Engineer: The target is the tail tubular protein, with this sequence: MASQVQIAKLALQHLGDRYDISDLSEATVEAEQVNLIFEDTRDWLLRQHPWNFAKKYATPAELTGSGTTAVPGNWERMYLYPPDALRMGGIINPLGDDQPAIKFEVARNASDERVILCSVEDAEIFYTARITDPTDFDPEFTMAFSYALASKMAMPLTGERSIAGDLMAEARNHINSAWETDSNEGVEESAPDADWIRARTGVVTNVNTFTATNT

The starting binder is a nanobody, numbered sequentially along its chain: QVQLQESGGGLVQAGGSLRLSCAASGRTDSIDLMGWFRQAPGKEREFVAAIGWLLGGTKYVDSVKGRFTISRDNSKNTVYLEMNSLKPEDTAVYYCGAMENRGWYYNRANAYHYWGQGTQVTVSS

In silico complex, binder last:
Amino acid sequence: MASQVQIAKLALQHLGDRYDISDLSEATVEAEQVNLIFEDTRDWLLRQHPWNFAKKYATPAELTGSGTTAVPGNWERMYLYPPDALRMGGIINPLGDDQPAIKFEVARNASDERVILCSVEDAEIFYTARITDPTDFDPEFTMAFSYALASKMAMPLTGERSIAGDLMAEARNHINSAWETDSNEGVEESAPDADWIRARTGVVTNVNTFTATNT
Amino acid sequence: QVQLQESGGGLVQAGGSLRLSCAASGRTDSIDLMGWFRQAPGKEREFVAAIGWLLGGTKYVDSVKGRFTISRDNSKNTVYLEMNSLKPEDTAVYYCGAMENRGWYYNRANAYHYWGQGTQVTVSS
Repeated sequence: MASQVQIAKLALQHLGDRYDISDLSEATVEAEQVNLIFEDTRDWLLRQHPWNFAKKYATPAELTGSGTTAVPGNWERMYLYPPDALRMGGIINPLGDDQPAIKFEVARNASDERVILCSVEDAEIFYTARITDPTDFDPEFTMAFSYALASKMAMPLTGERSIAGDLMAEARNHINSAWETDSNEGVEESAPDADWIRARTGVVTNVNTFTATNT
Repeated sequence: QVQLQESGGGLVQAGGSLRLSCAASGRTDSIDLMGWFRQAPGKEREFVAAIGWLLGGTKYVDSVKGRFTISRDNSKNTVYLEMNSLKPEDTAVYYCGAMENRGWYYNRANAYHYWGQGTQVTVSS
């Protein structure tokens, strides 16, 4: 579906009909500008929104009690920040998703490693992963990305800073459209299942039998 | 920390309109998402609407789509909920919430880090 050169062509097309490339290795100003900003713009855009195609779960390596580094302050445990993580989403509460959000901090330890500090044993996290293969991109991400690239190339290619603002606004429109049209299938209010189950069993369950979607 | 203050609640007849406001103060540069929740007596907080703080973008629970509009004014650090065509079922205390990192779980009350005191909305039949 998408390829790096196809995204680059679309970005240049947003600047005007006279901007194009055939190949990212060609010796043109257009190819040079795309190559300069492509990966940084991709990663920046991935960080701007919780994209479902970029959501990843992991059980990061625990560094607590690892030789050279004590766990700072009030925190009980230290985990390695995943190398492909662009932004933390959160830590899975082992007692259920109806529990308060787990507090954590992202920092660097004495060995200059990025770490996640928390108090949860065997922490499972979710985060925005760096996705580099264009065939894995959501279509709305591809459109937003093409506009974000065009915005960053507008000044060096056209000399018109006002065009950059308009193109970034288009990128935002695509991000917002993707979010507004997302299905809420994982988010269903099921008002009384917990009450019904509790009355029959005498045991309170975690709100609802299907309920990653409640609250 | 972040402090949130709701206003604009009140009594209105069915079919009427209200506009709620939520002013944020404190370390508002850490906020990524603002949302409205509501709670009727004896029930849990229910998601109503959310808006992206920096980028915009909106979400609504199905029961309010087309009737309620969430908006923001970044210059005033304020989020609004325009409520039109109000029904008795909309009667609740409305709470404003804020989340520091917009996550996938914008519609879960337990994902929000800060809350206001609430404002009562009562819709008479």

Analyst: All structures and effects described here come from a structural model, so they are plausible predictions that no measurement has verified.

Engineer: The first step pairs L33→P in the binder's CDR1 with R108→S in CDR3. L33 rests against target W179, and R108 forms a salt bridge with target D97. What happens?

Analyst: Predicted binding is weaker, and the binder has no reliable placement. Serine cannot make the salt bridge and proline constrains the backbone, so either could be responsible. The starting design remains the parent.

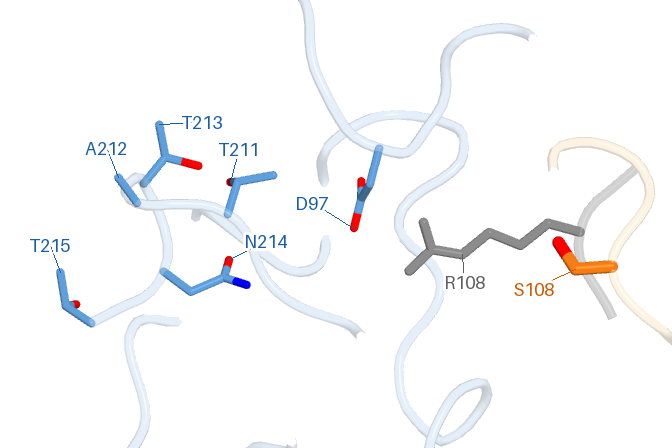
R108→S near target D97, with the old side chain gray, the new one orange and target residues blue. Dashes in these pictures mark polar contacts in a single prediction; the text counts only contacts that most of the models share.

Engineer: What about D32→F in CDR1 with G57→Y in CDR2? D32 grazes target R87, and the backbone of G57 hydrogen-bonds to target N176.

Analyst: The modelled interface deteriorates sharply, with no dependable docking. Tyrosine may crowd a spot that suits glycine, but the charge near target R87 disappears at the same time.

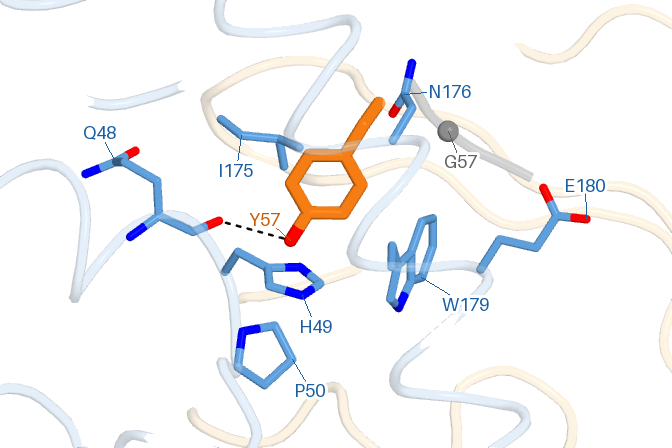
G57→Y with target I175, N176, W179 and E180.

Engineer: Next come G56→V in CDR2 and W104→M in CDR3. G56 brushes target N176 and W179. W104 packs against target P50, W51, K55 and F126, and hydrogen-bonds to target N52 and the P50 backbone.

Analyst: The calculation strongly disfavors the pair and cannot settle on an orientation. Methionine lacks the indole's broad face and hydrogen-bond donor, a plausible cause, although valine may also contribute.

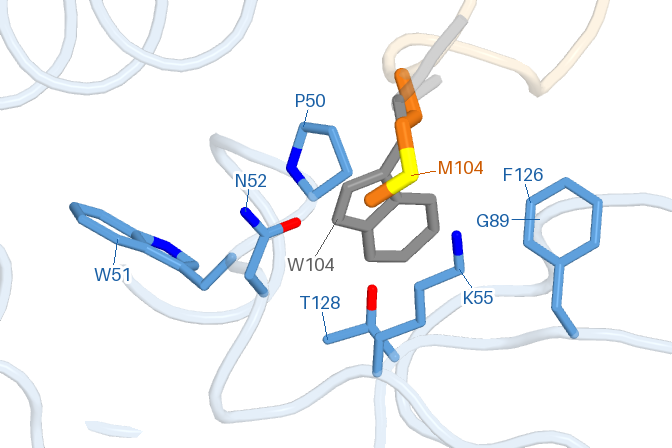
W104→M among target P50, W51, N52, K55 and F126.

Engineer: Take G52→R in CDR2, with N101→D, R102→L and A111→Y in CDR3. G52 skims target W179, N101 skims target R87, and A111 has no steady partner. R102 lies against target P50 and W179, with a backbone hydrogen bond to target R87.

Analyst: The modelled interface improves, and this becomes the parent. In a shifted pose, R52 hydrogen-bonds to target H49 and the Q48 backbone while lying against W179. L102 packs against target H49, P50 and R87. D101 and Y111 make only light contact, and W104 loses its hydrogen bonds. Arginine's reach and leucine's nonpolar surface probably suit this patch, but the credit belongs to the group.

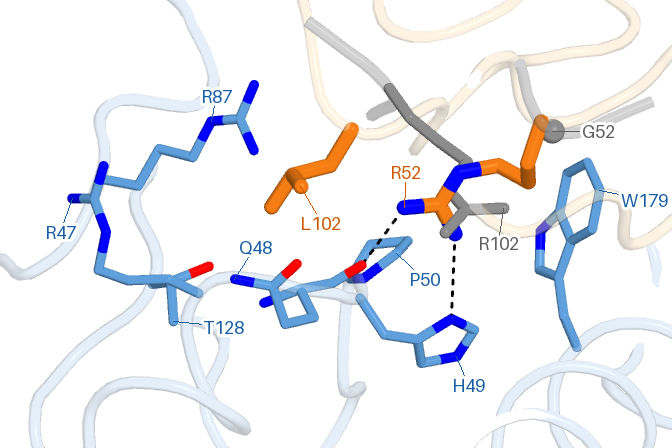
R102→L and G52→R around target Q48, H49, P50, R87 and W179.

Engineer: From that parent, consider G57→R, N107→D, R108→I and Y111→L. G57 has its backbone bond to target N176, and N107 leans on target N184. R108 lightly meets target D97, E185, G186 and E188, while Y111 grazes target D97 and A101.

Analyst: This is computed to be very unfavorable, and no credible complex emerges. Adding an acid and removing an arginine beside acidic target residues could hurt, as could bulk at binder position 57.

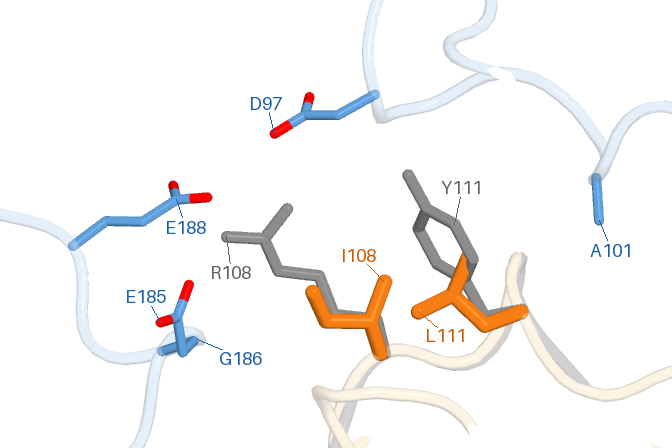
R108→I and Y111→L overlaid on the parent's pose, near target D97, A101, E185 and E188.

Engineer: And N107→L with Y111→S, changing that contact with target N184 and the light ones with target D97 and A101?

Analyst: Predicted binding is about the same, so the parent stays. Neither new residue has a steady partner. The pose moves, bringing binder R108 against target D97 and binder N110 against target P100, while R52 loses its bond to target Q48. Neither replaced side chain seems essential.

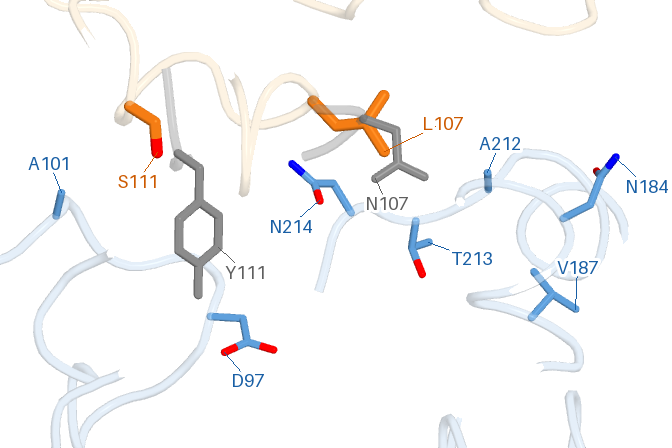
N107→L and Y111→S with target D97, A101 and N184.

Engineer: Now G57→Y, K59→Y, G103→A and N110→S. G57 bonds to target N176. K59, in CDR2, packs against target W179 and hydrogen-bonds to the backbones of W179 and D182. In CDR3, G103 brushes target P50 and W179, and N110 bonds to the target Q99 backbone.

Analyst: Predicted binding is much weaker, with the placement unresolved. Bulk at binder position 57 again accompanies a large loss, suggesting crowding, though it always arrives with other mutations.

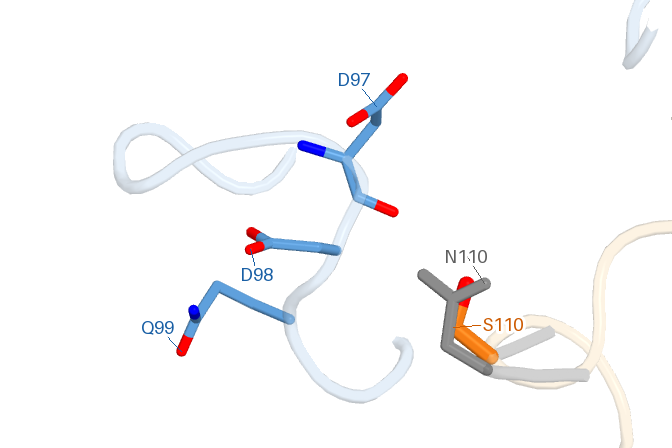
N110→S overlaid on the parent's pose, beside target D97, D98 and Q99.

Engineer: What does W104→L do alone? The tryptophan sits against target P50, W51, K55 and F126.

Analyst: It is heavily disfavored by the calculation, which finds no trustworthy binding mode. Hydrophobicity alone appears insufficient. This site probably needs a large, flat ring, which also fits the earlier result with methionine.

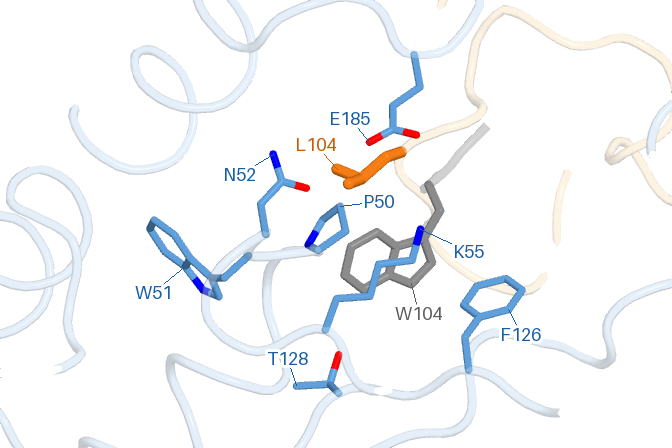
W104→L overlaid on the parent's pose, among target P50, W51, K55 and F126.

Engineer: Then Y106→D in CDR3, where tyrosine packs against target W179 and hydrogen-bonds to target N184?

Analyst: The mutation is computed to be favorable and is carried forward. D106 keeps contact with target W179 and hydrogen-bonds to it, plausibly through the indole NH. As the pose adjusts, binder W104 gains bonds to the target P50 and W51 backbones, and the L102 backbone bonds to target R87. G57 loses its bond to target N176, and L102 gives up some packing. A short acceptor may let CDR3 seat better.

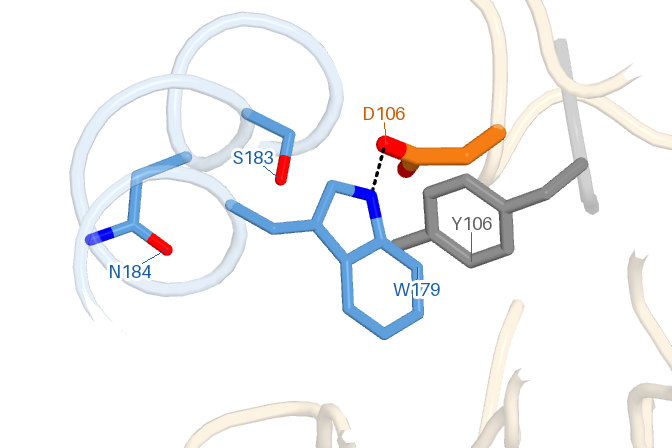
Y106→D with target W179, S183 and N184.

Engineer: Suppose the new parent takes L102→G, D106→Y, R108→K and A109→P. L102 contacts target P50, W179 and R87, and D106 bonds to target W179. R108 has a salt bridge to target D97 and touches E189, while A109 has no steady contact.

Analyst: The modelled interface deteriorates, so these are dropped. G102 keeps the backbone bond to target R87 but loses the packing. Y106 lies against target W179 and N184 without a hydrogen bond, and K108 pairs with target E188 instead. Undoing the aspartate and stripping the leucine are both plausible costs.

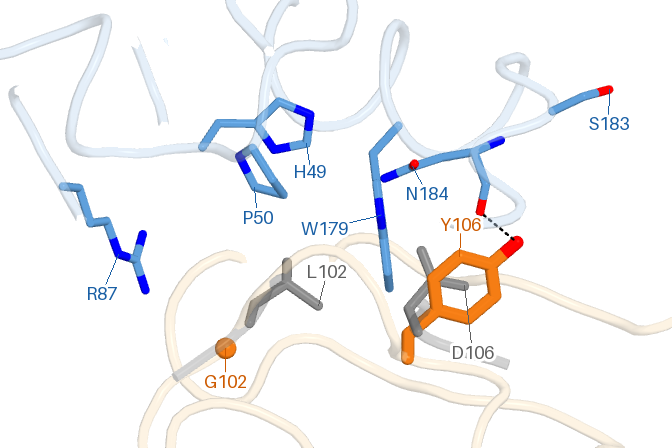
L102→G and D106→Y near target P50, R87, W179 and N184.

Engineer: How about R52→G alone? Arginine bonds to target H49 and the Q48 backbone, and rests on W179.

Analyst: Predicted binding becomes far weaker, and the docking is uncertain. Although the starting design has glycine here, this parent appears to depend on arginine bridging those target residues.

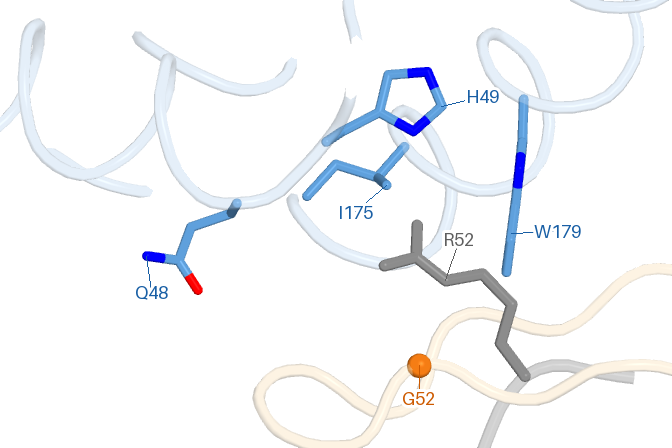
R52→G with target Q48, H49, I175 and W179.

Engineer: Another step combines D32→N, L33→I, A50→V and L55→V. D32 has no steady partner, L33 packs against target W179, and A50 just reaches it. L55, in CDR2, lies against target R172 and I175, with a backbone bond to N176.

Analyst: The calculation disfavors this by a wide margin. V50 packs against target W179 and N32 grazes target R87, but I33 loses contact and V55 keeps only target I175. Binder W104 also loses its bond to target W51. Branching close to the backbone may deny positions 33 and 55 the reach of leucine, though neither is tested alone.

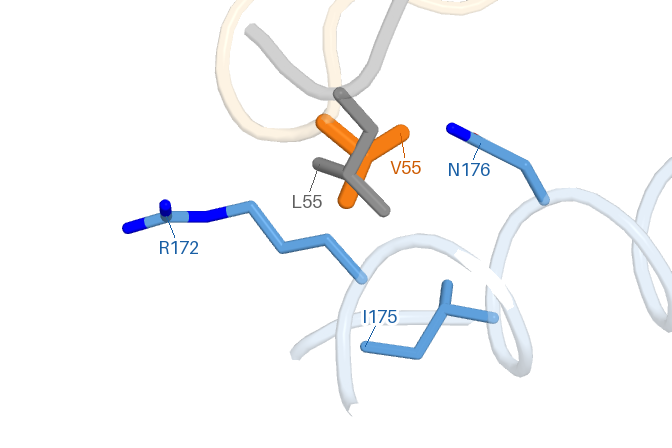
L55→V beside target R172, I175 and N176.

Engineer: And L102→D? Leucine packs against target P50 and W179, and its backbone bonds to target R87.

Analyst: That is computed to be highly unfavorable, leaving no well-defined complex. Despite the nearby target arginine, a short carboxylate probably fits poorly between these rings. Both leucine and the original arginine offer more hydrocarbon surface.

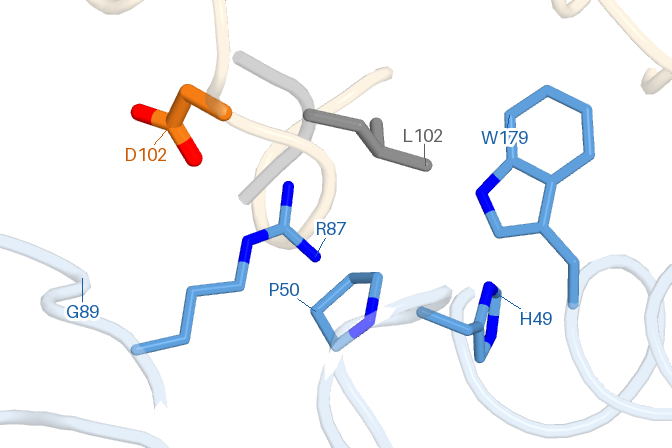
L102→D overlaid on the parent's pose, near target P50, R87 and W179.

Engineer: What if L102→A changes the same leucine, together with G103→W, where glycine only brushes target P50?

Analyst: The modelled interface deteriorates severely. W103 does pack against target Q48, H49 and P50, but A102 merely skims target R87 and G89. Binder W104 loses its bond to target W51 and its packing against Y127 and T128. The new ring may displace the loop, or alanine may leave it unsupported.

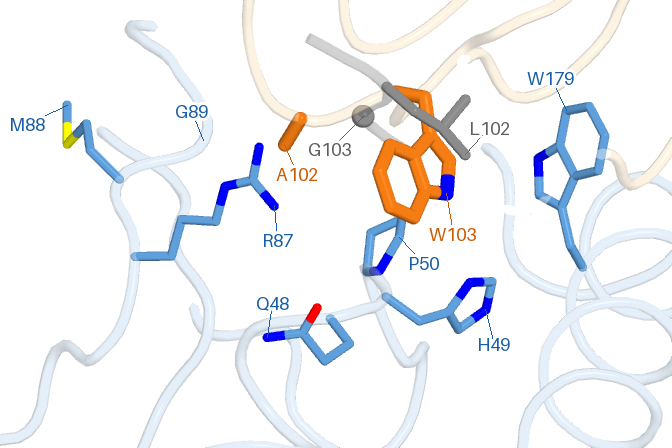
G103→W and L102→A with target Q48, H49, P50, R87 and G89.

Engineer: Next are K59→I and G103→T. Lysine now only packs against target W179, and glycine has that light contact with target P50.

Analyst: Predicted binding is stronger, and both mutations enter the parent. I59 packs against target W179 and S183, and T103 against target G89, although binder W115 loses contact with target F210 as the pose shifts. With lysine making no hydrogen bonds there, a nonpolar side chain may fit better, while threonine may fill a small gap. Their separate contributions are unknown.

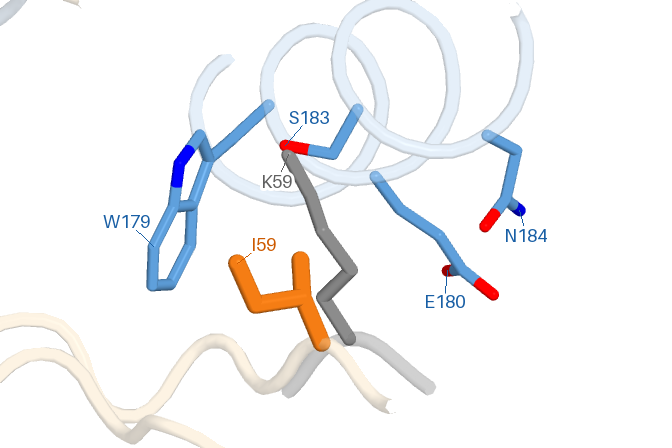
K59→I beside target W179, E180, S183 and N184.

Engineer: How does R52→N fare, given arginine's bonds to target Q48 and H49 and its contact with W179?

Analyst: Predicted binding is substantially weaker. N52 of the binder still touches target W179, but both hydrogen bonds vanish and T103 leaves target G89. Asparagine is polar but probably too short, which agrees with the glycine result, although the lost charge may also matter.

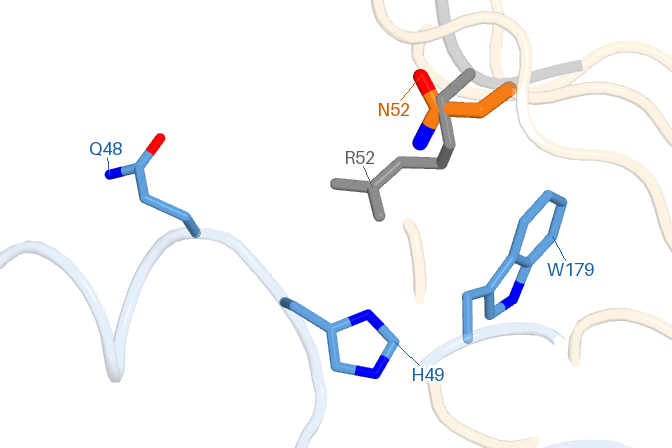
R52→N with target Q48, H49 and W179.

Engineer: What about L54→S, at a CDR2 position with no steady target contact?

Analyst: The modelled interface is essentially unchanged in quality, and the parent is retained. Serine finds no partner either. The pose moves and binder D106 loses a bond to target S183, with little apparent cost.

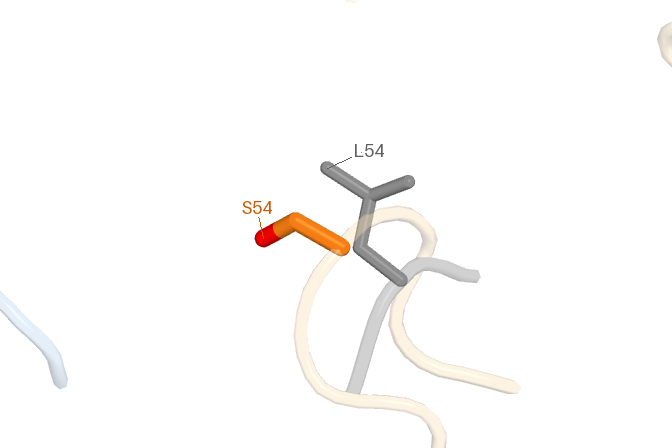
L54→S, with no target residue close enough to be drawn.

Engineer: Which design comes out best overall?

Analyst: The one carrying G52→R, K59→I, N101→D, R102→L, G103→T, Y106→D and A111→Y. Its predicted binding is far stronger than the starting design's, with moderate confidence in the interface. Its sequence is: QVQLQESGGGLVQAGGSLRLSCAASGRTDSIDLMGWFRQAPGKEREFVAAIRWLLGGTIYVDSVKGRFTISRDNSKNTVYLEMNSLKPEDTAVYYCGAMEDLTWYDNRANYYHYWGQGTQVTVSS

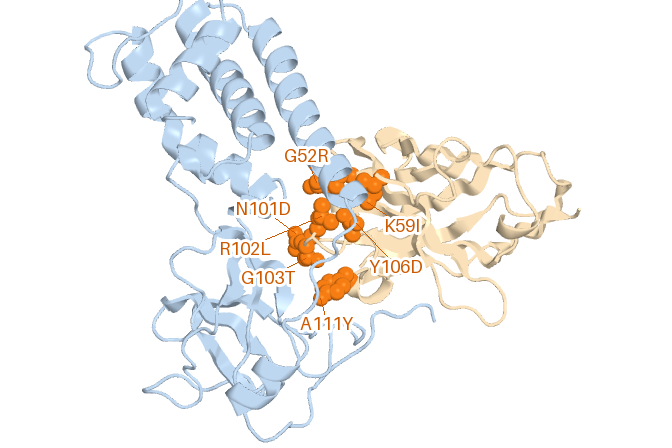
The whole final complex, with the target pale blue, the binder pale orange and side chains that differ from the start as orange spheres.

Engineer: So what does this target want from a binder?

Analyst: The predictions favor a large aromatic at binder position 104, where tryptophan covers target P50, W51, K55, F126, Y127 and T128. They also favor a long hydrogen-bond donor, arginine, at 52 to reach target Q48 and H49. Target W179 is the other hub, met by nonpolar binder residues L33, I59 and L102 and by a short acceptor, D106. With less direct evidence, they support leucine at 55 against target R172 and I175, and a modest side chain such as threonine at 103.

They disfavor shrinking binder W104 or R52 and placing an acid at 102. Bulk at 57 or 103 and very small residues at 102 also look risky, though only from combined mutations. Binder positions 54, 107 and 111 appear more tolerant of change.